The target is a cytochrome c domain-containing protein from Campylobacterales.

Target sequence: MRTFYATVALTLLTASSMLNAATYKGQKIYIETCKECHGGGQALAASKKQRIWAKMMDNQGEKLAQIHLNSKKADASWPYFNSKTYTKNAKHLEDFLVEYAADSGNVPACN

Starting nanobody, numbered sequentially along the chain: QVQLVESGGGLVQAGGSLRLSCAASGFTSSDAIFRWYRQAPGKEREWVAAIGWNRDLIYYADSVKGRFTISRDNAKNTVYLQMNSLKPEDTAVYYCNVEWVDESLRRYDYWGQGTQVTVSA

The predicted pose of the binder on its target:
Amino acid sequence: MRTFYATVALTLLTASSMLNAATYKGQKIYIETCKECHGGGQALAASKKQRIWAKMMDNQGEKLAQIHLNSKKADASWPYFNSKTYTKNAKHLEDFLVEYAADSGNVPACN
Amino acid sequence: QVQLVESGGGLVQAGGSLRLSCAASGFTSSDAIFRWYRQAPGKEREWVAAIGWNRDLIYYADSVKGRFTISRDNAKNTVYLQMNSLKPEDTAVYYCNVEWVDESLRRYDYWGQGTQVTVSA
């Protein structure tokens, strides 16, 4: 009688060090659009509580966009915050910021 | 091919008015931000005004607020700069710029060739 061992040891590498699907896209957006000015995204997210990020990102990220669009110092960011790409993806950015917020219980990585 | 063509410059006396146009082609402008810059002889290029499509984005440099008005006609893919109460210090080559970001976060940035504005005392 040949018994197949359950080679369900398939899985050890699939869960390690990977962001969950809800936040990986938001972190990628942060790295590509925000990191140059703000540095490490998890550290920035940890600067505010979850409720503050959620409120800032309400209504397709309206407040975050207004802060940048009303600042001449941030004029390099204006094409992004003016774009449909920003409003379409604002929820992904919010998920990342909330996941690593000050009261989230997550410890920020070195970036 | 993306092209920006400025027009409407010229010589005008102080206190006068000019209307600059920037005709864009080779893309739709609905998701782009347009800016006017100017560069006087021997000086660095400076920002003058900006207009976007989202969130009523219209901004001016302090030196032109109340005198200049930026507007756009999306059907003609054209941006305007109405310049009133012109001063000699407004003398410069005026440049149109357009920027946008696509779904892949790639940045596009194009400039026109400029139009000369000269304001005599």
């Amino acid at each position: 009688m040949r018994t197949f061992y359950a080679t369900v040891a398939l899985t050890l590498l699939t869960a390690s060090s990977m962001l969950n699907a809800a936040t990986y896209k938001g972190q990628k957006i942060y790295i590509e659009t925000c990191k140059e000015c703000h540095g490490g995204g998890q550290a920035l997210a940890a600067s505010k509580k979850q409720r503050i990020w959620a409120k800032m990102m309400d209504n397709q990220g309206e407040k975050l966009a207004q802060i940048h669009l009303n600042s001449k110092k941030a004029d390099a960011s204006w094409p992004y915050f003016n774009s449909k790409t920003y409003t379409k993806n604002a929820k992904h950015l919010e998920d990342f910021l909330v996941e690593y917020a000050a009261d989230s219980g997550n410890v920020p990585a070195c970036n | 091919q993306v092209q920006l063509v400025e027009s409407g410059g010229g010589l005008v006396q102080a206190g006068g008015s000019l209307r600059l146009s920037c005709a864009a082609s080779g893309f739709t402008s609905s998701d782009a931000i347009f800016r006017w810059y100017r560069q006087a002889p021997g000086k660095e290029r400076e920002w003058v005004a900006a207009i976007g499509w989202n969130r009523d984005l219209i901004y001016y440099a302090d030196s032109v607020k109340g005198r200049f008005t930026i507007s756009r006609d999306n059907a003609k893919n054209t941006v305007y700069l109405q310049m009133n109460s012109l001063k000699p210090e407004d003398t410069a080559v005026y440049y149109c710029n357009v920027e946008w970001v696509d779904e892949s976060l790639r940045r596009y940035d194009y400039w026109g060739q400029g139009t000369q504005v000269t304001v005599s005392a």

All structures and binding outcomes here come from computed predictions, not measurements.

## Candidate 1: Ala32

Problem: Binder Ala32, in CDR1, only grazes target Asn82. What does A32K do?

Solution: Predicted affinity falls sharply, and no reliable binding pose emerges. A long, charged lysine probably cannot fit where a methyl group sits. The starting design remains the baseline.

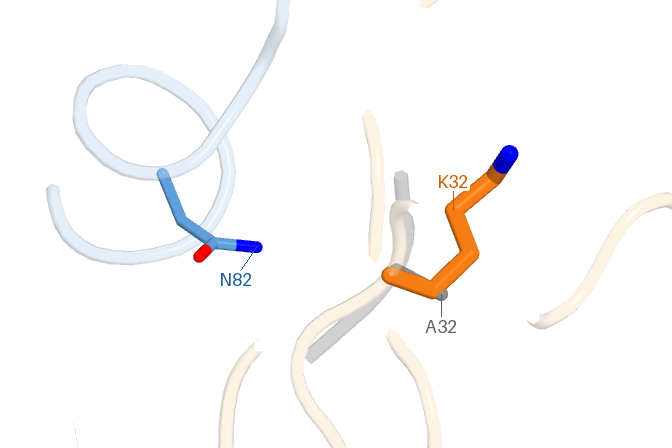
A32K is overlaid on the earlier pose near target Asn82, with the old side chain gray, the new one orange and target residues blue. In every panel, a dashed line is a polar contact in that particular model; a bond that most other predictions lack is treated as absent in the text.

## Candidate 2: Leu57

Problem: In CDR2, Leu57 rests against target Leu69. How does L57Y compare?

Solution: It ranks lower and is dropped. Its pose is uncertain, but a rigid ring with a polar tip may suit this hydrophobic contact less well than leucine.

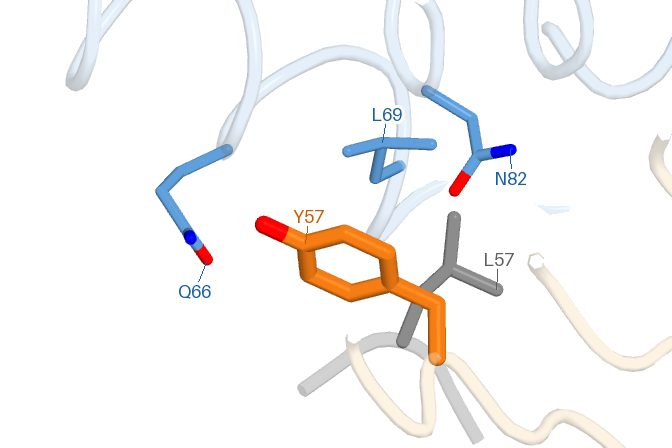
L57Y is shown with target Gln66, Leu69 and Asn82.

## Candidate 3: Gly52 and Ile58

Problem: In CDR2, Gly52 brushes target Asn82, while Ile58 has no lasting target contact. What follows from G52S+I58T?

Solution: Predicted affinity rises, making this the baseline. Ser52 and Thr58 touch no more than their predecessors. However, binder Asn54 trades its packing and backbone hydrogen bond with target Asn82 for a side-chain bond, and binder Arg55 gains a bond to the same residue. The loop may settle more favorably, though neither replacement can be credited alone.

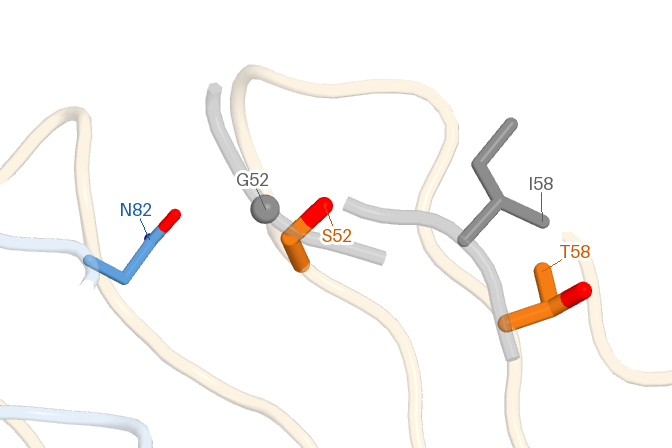
G52S+I58T is shown with target Asn82.

## Candidate 4: Asp109

Problem: Asp109, in CDR3, makes no steady contact with the target. Does the charge reversal D109K matter?

Solution: The candidate ranks higher and becomes the baseline. Lys109 also stays clear of the target, so contacts do not explain the gain.

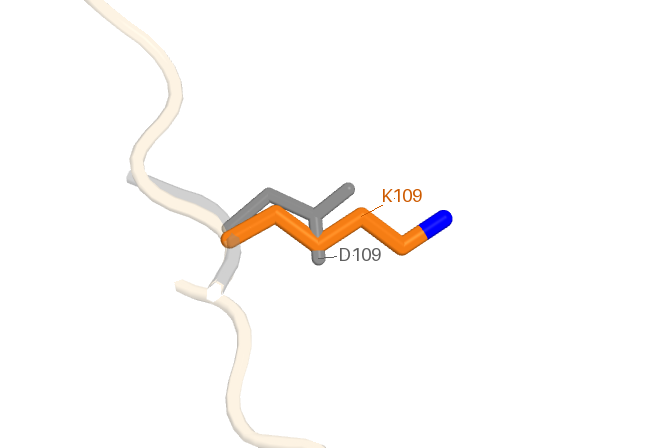
D109K is shown with no target residue near enough to draw.

## Candidate 5: Ile33 and Tyr59

Problem: Ile33 in CDR1 lies against target Trp78, Pro79 and Asn82. Tyr59 in CDR2 touches target Leu69 and Trp78 and hydrogen-bonds to the Leu69 backbone. What about I33P+Y59S?

Solution: Predicted affinity drops steeply, with no dependable pose, and the baseline stands. Both replacements remove hydrophobic surface near target Trp78, and proline also constrains the backbone. Either could be responsible.

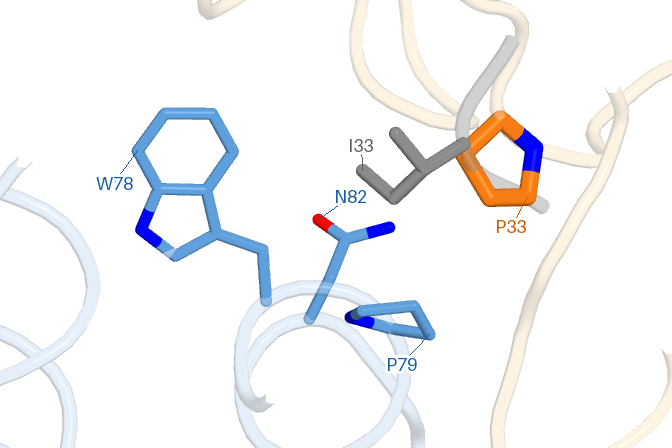
I33P is overlaid on the earlier pose with target Trp78, Pro79 and Asn82.

## Candidate 6: Glu103

Problem: Glu103, in CDR3, makes only glancing contact with target Thr85. What happens when E103D shortens it?

Solution: The ranking is about level, so Glu103 stays. Asp103 forms a backbone hydrogen bond to target Thr85 and a salt bridge with target Lys88. Such pairings may merely replace equally good interactions with water.

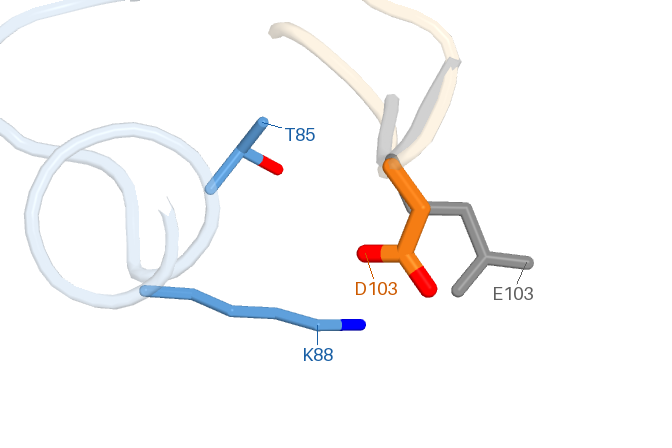
E103D is shown with target Thr85 and Lys88.

## Candidate 7: Glu103 again

Problem: E103T removes the charge from that same light contact with target Thr85. Does the ranking move?

Solution: Hardly, and the baseline is retained. Thr103 also just grazes target Thr85, suggesting that this position needs no negative charge.

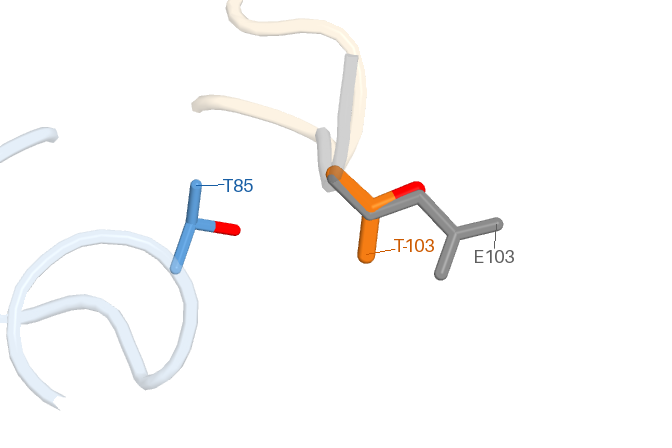
E103T is shown with target Thr85.

## Candidate 8: Glu99

Problem: Glu99, in CDR3, sits against target Pro79. How does E99R fare?

Solution: It ranks far lower and is discarded. Arg99 still touches target Pro79, so the contacts leave the loss unexplained. Extra bulk or the reversed charge may disturb the surrounding binder residues.

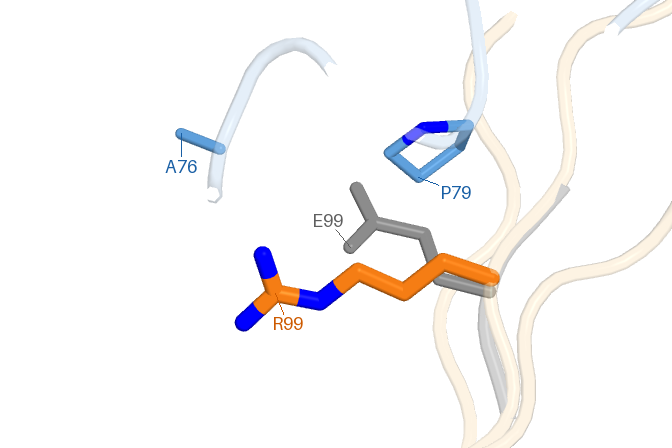
E99R is shown with target Ala76 and Pro79.

## Candidate 9: Ala50 and Ser52

Problem: In CDR2, Ala50 contacts target Trp78 and Ser52 lightly touches target Asn82. What does A50G+S52Y bring?

Solution: A large fall in predicted affinity leaves the baseline in place. No credible pose is found. Tyrosine may crowd target Asn82, while glycine removes a methyl contact and loosens the backbone, but the two effects cannot be separated.

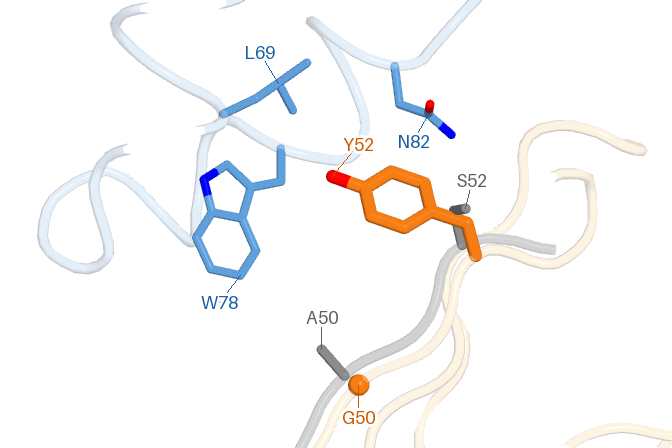
A50G+S52Y is shown with target Leu69, Trp78 and Asn82.

## Candidate 10: Arg35

Problem: Arg35, in CDR1, donates a hydrogen bond to the backbone of target Asp75. What comes of R35W?

Solution: Predicted affinity rises, and Trp35 joins the baseline. It lies against target Asp75 and Trp78. Binder Trp47 gains a hydrogen bond to target Asp75, while binder Arg55 and Arg107 bond to the backbones of target Asn82 and Ala76, respectively. A broad aromatic ring probably complements target Trp78 better than a charged side chain that is costly to bury.

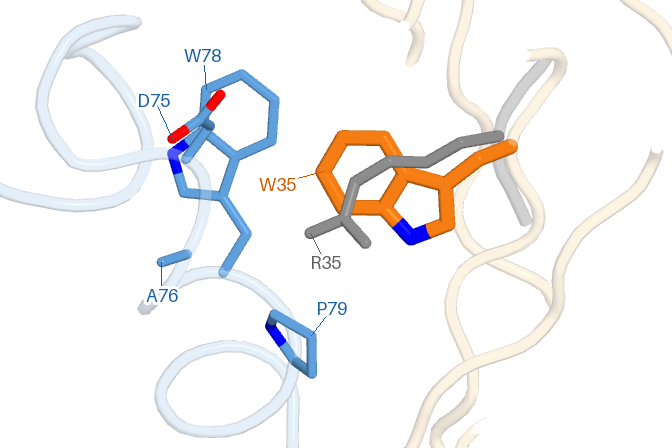
R35W is shown with target Asp75, Ala76, Trp78 and Pro79.

## Candidate 11: Ile33 and Leu105

Problem: Ile33 covers target Trp78, Pro79 and Asn82, and Leu105 in CDR3 meets target Ile29, Glu32 and Thr33. Where does I33A+L105R rank?

Solution: Far below the baseline, which is kept. The pose is unreliable. Alanine may leave a gap, and arginine may suit target Ile29 poorly despite the nearby glutamate. Neither replacement is tested alone.

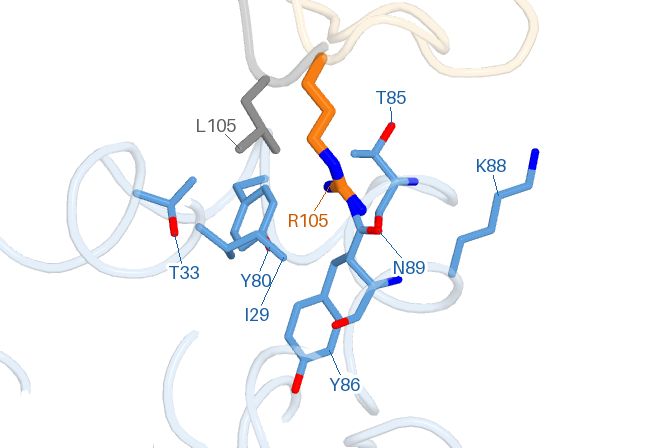
L105R is overlaid on the earlier pose, with target residues including Ile29, Thr33 and Tyr80.

## Candidate 12: Ala32 and Asp102

Problem: Ala32 skims target Asn82, and the backbone of Asp102 in CDR3 hydrogen-bonds to target Thr85. What is the effect of A32Y+D102W?

Solution: Predicted affinity falls heavily, and the pair is rejected. Both contacts persist, but the pose shifts and binder Ser52 loses a hydrogen bond it makes to target Asn82 in the baseline. Crowding at position 32 would agree with A32K, although Trp102 may contribute.

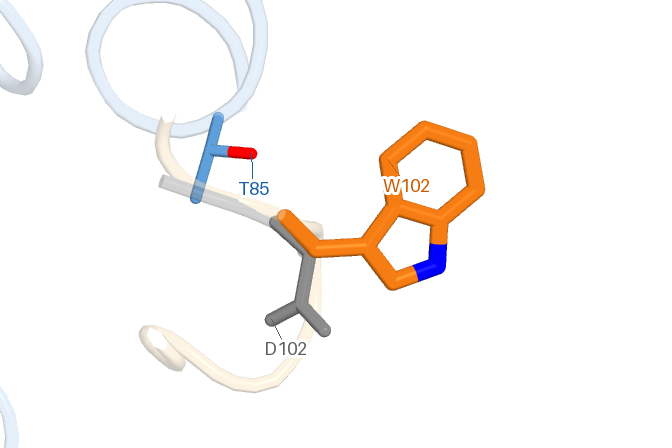
D102W is shown with target Thr85.

## Candidate 13: Glu103 with Trp35 present

Problem: In the current baseline, the Glu103 backbone hydrogen-bonds to target Thr85. How does E103D do in this setting?

Solution: Predicted affinity is essentially unchanged, and Glu103 remains. Asp103 bonds to target Thr85 and again pairs with target Lys88, so this salt bridge seems to add little.

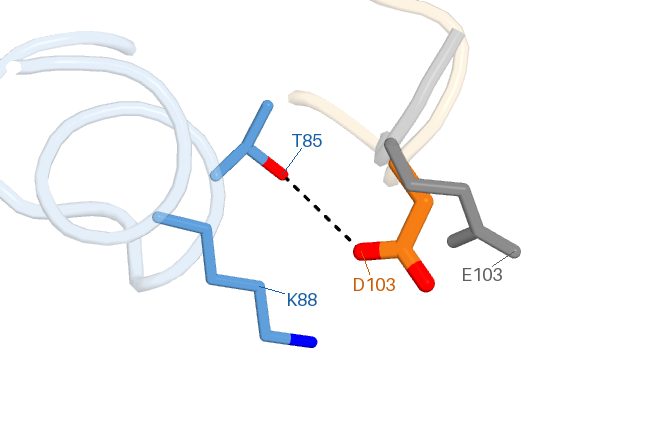
E103D is shown beside target Thr85 and Lys88.

## Candidate 14: Val101 and Leu105

Problem: In CDR3, Val101 touches target Pro79 and Tyr80, and Leu105 touches target Ile29, Glu32 and Thr33. What happens when V101L+L105W enlarges both?

Solution: The candidate ranks lower and is set aside. Leu101 keeps the same partners, while Trp105 leaves target Glu32 and adds Tyr80, Thr85 and Asn89. Meanwhile, binder Ser52 and Arg55 lose hydrogen bonds to target Asn82, and binder Arg107 loses its bond to target Ala76. The combined bulk may push the rest of the interface out of place.

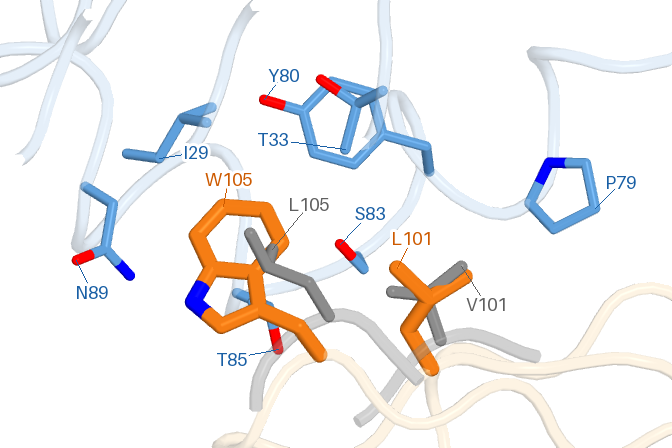
V101L+L105W is shown with target residues including Ile29, Thr33, Pro79 and Tyr80.

## Candidate 15: Tyr108

Problem: Tyr108, in CDR3, has no persistent target contact. Does Y108L change anything?

Solution: Predicted affinity rises, giving a new baseline. Leu108 does not engage the target either, but the backbone of binder Ala32 now bonds to target Asn82. Binder Trp35 also reaches target Pro79, and binder Leu57 meets target Leu69. The benefit is probably indirect, perhaps through how CDR3 folds.

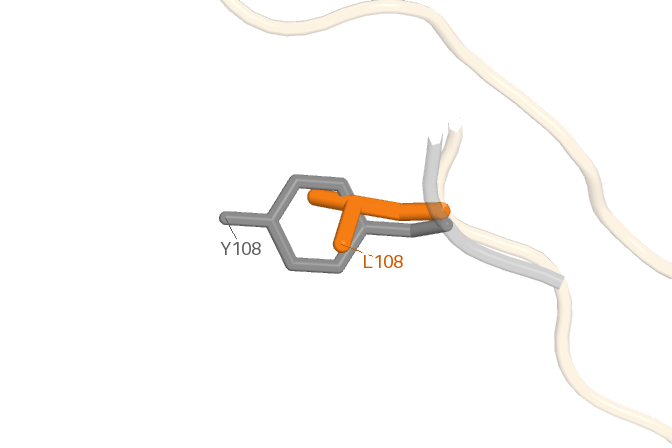
Y108L is shown with no target residue within drawing range.

## Candidate 16: Asn54 and Glu99

Problem: Asn54 in CDR2 hydrogen-bonds to target Asn82, and Glu99 rests on target Pro79. How does N54G+E99Y compare?

Solution: It ranks much lower, lacks a trustworthy pose and is not kept. Glycine removes a bonding side chain, and tyrosine, like arginine earlier, may be too large at position 99. Either or both could explain the loss.

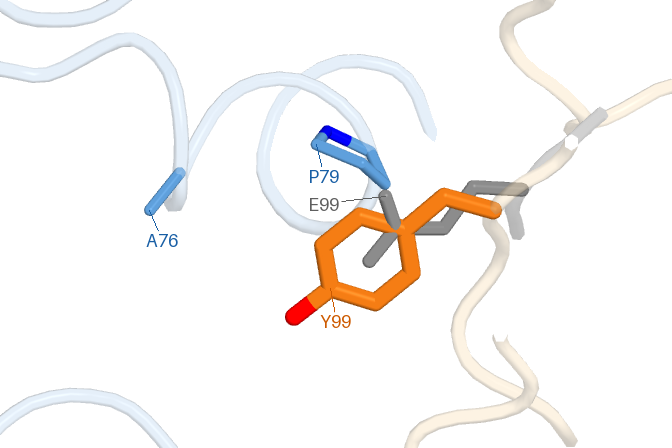
E99Y is shown with target Ala76 and Pro79.

## Candidate 17: Arg107

Problem: Arg107, in CDR3, hydrogen-bonds to the backbone of target Ala76. R107K keeps the charge, but what becomes of the ranking?

Solution: It holds roughly steady, and Arg107 is retained. Lys107 gives up the bond and only brushes target Glu36, suggesting that the bond is dispensable.

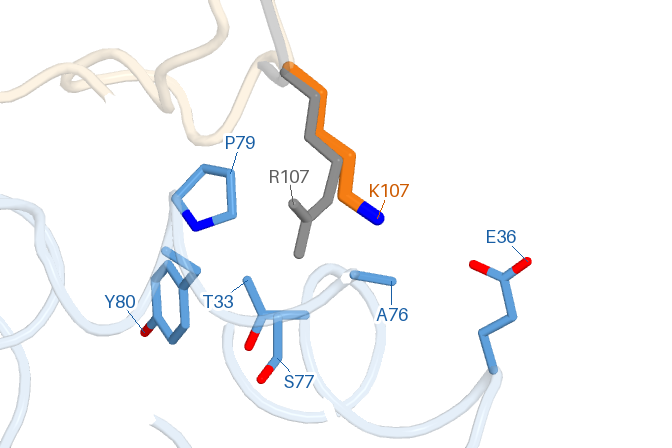
R107K is shown with target residues including Glu36, Ala76 and Pro79.

## Candidate 18: Ser30

Problem: Ser30, in CDR1, hydrogen-bonds to target Lys84. What does S30F do?

Solution: Predicted affinity barely moves, so the baseline stays. Phe30 makes no steady target contact, and the lost bond apparently contributes little.

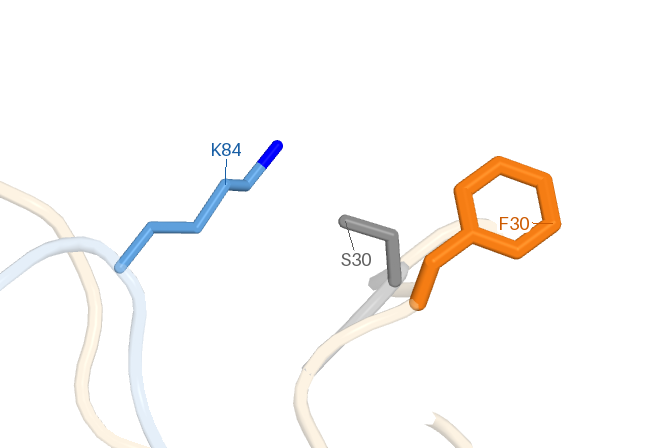
S30F is shown with target Lys84.

## What the predictions favor

The best design is candidate 15, carrying R35W+G52S+I58T+Y108L+D109K. It ranks far higher than the start, and its interface is predicted with confidence.

Final sequence: QVQLVESGGGLVQAGGSLRLSCAASGFTSSDAIFWWYRQAPGKEREWVAAISWNRDLTYYADSVKGRFTISRDNAKNTVYLQMNSLKPEDTAVYYCNVEWVDESLRRLKYWGQGTQVTVSA

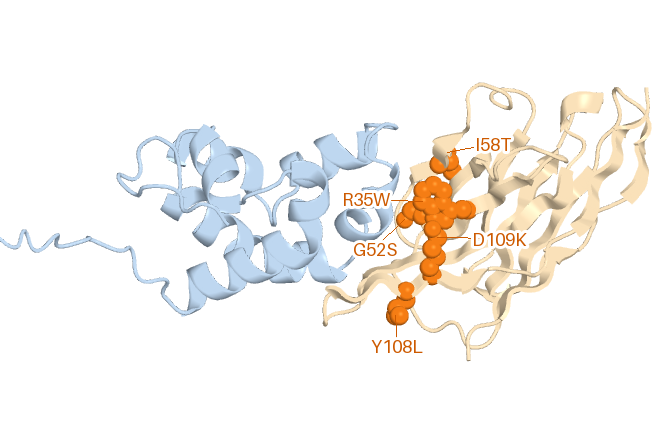
The final complex is shown with the target pale blue, the binder pale orange and side chains that differ from the start as orange spheres.

The predictions favor close hydrophobic cover over target Trp78 and Pro79. Binder Trp35 spans both, supported by Trp47 and Tyr59 on the tryptophan and Ile33, Glu99 and Val101 on the proline. On the flanks, medium-sized aliphatic side chains appear to suit: binder Leu57 against target Leu69, and binder Leu105 against target Ile29, Glu32 and Thr33.

Target Asn82 is the polar center, hydrogen-bonding to binder Ser52 and Asn54 and the backbones of Asp31 and Ala32. The predictions favor small residues at binder positions 32 and 52 and a hydrogen-bonding side chain at 54, though much of this evidence comes from paired replacements. The CDR3 backbone adds bonds to target Thr85.

Binder positions 30, 103 and 107 tolerate the replacements tried, while Leu108 and Lys109 raise predicted affinity without steady target contact. The clearest things to avoid are lysine at 32, tyrosine at 57 and arginine at 99. Paired replacements also caution against shrinking Ile33 or Tyr59 and against enlarging Val101 and Leu105 together.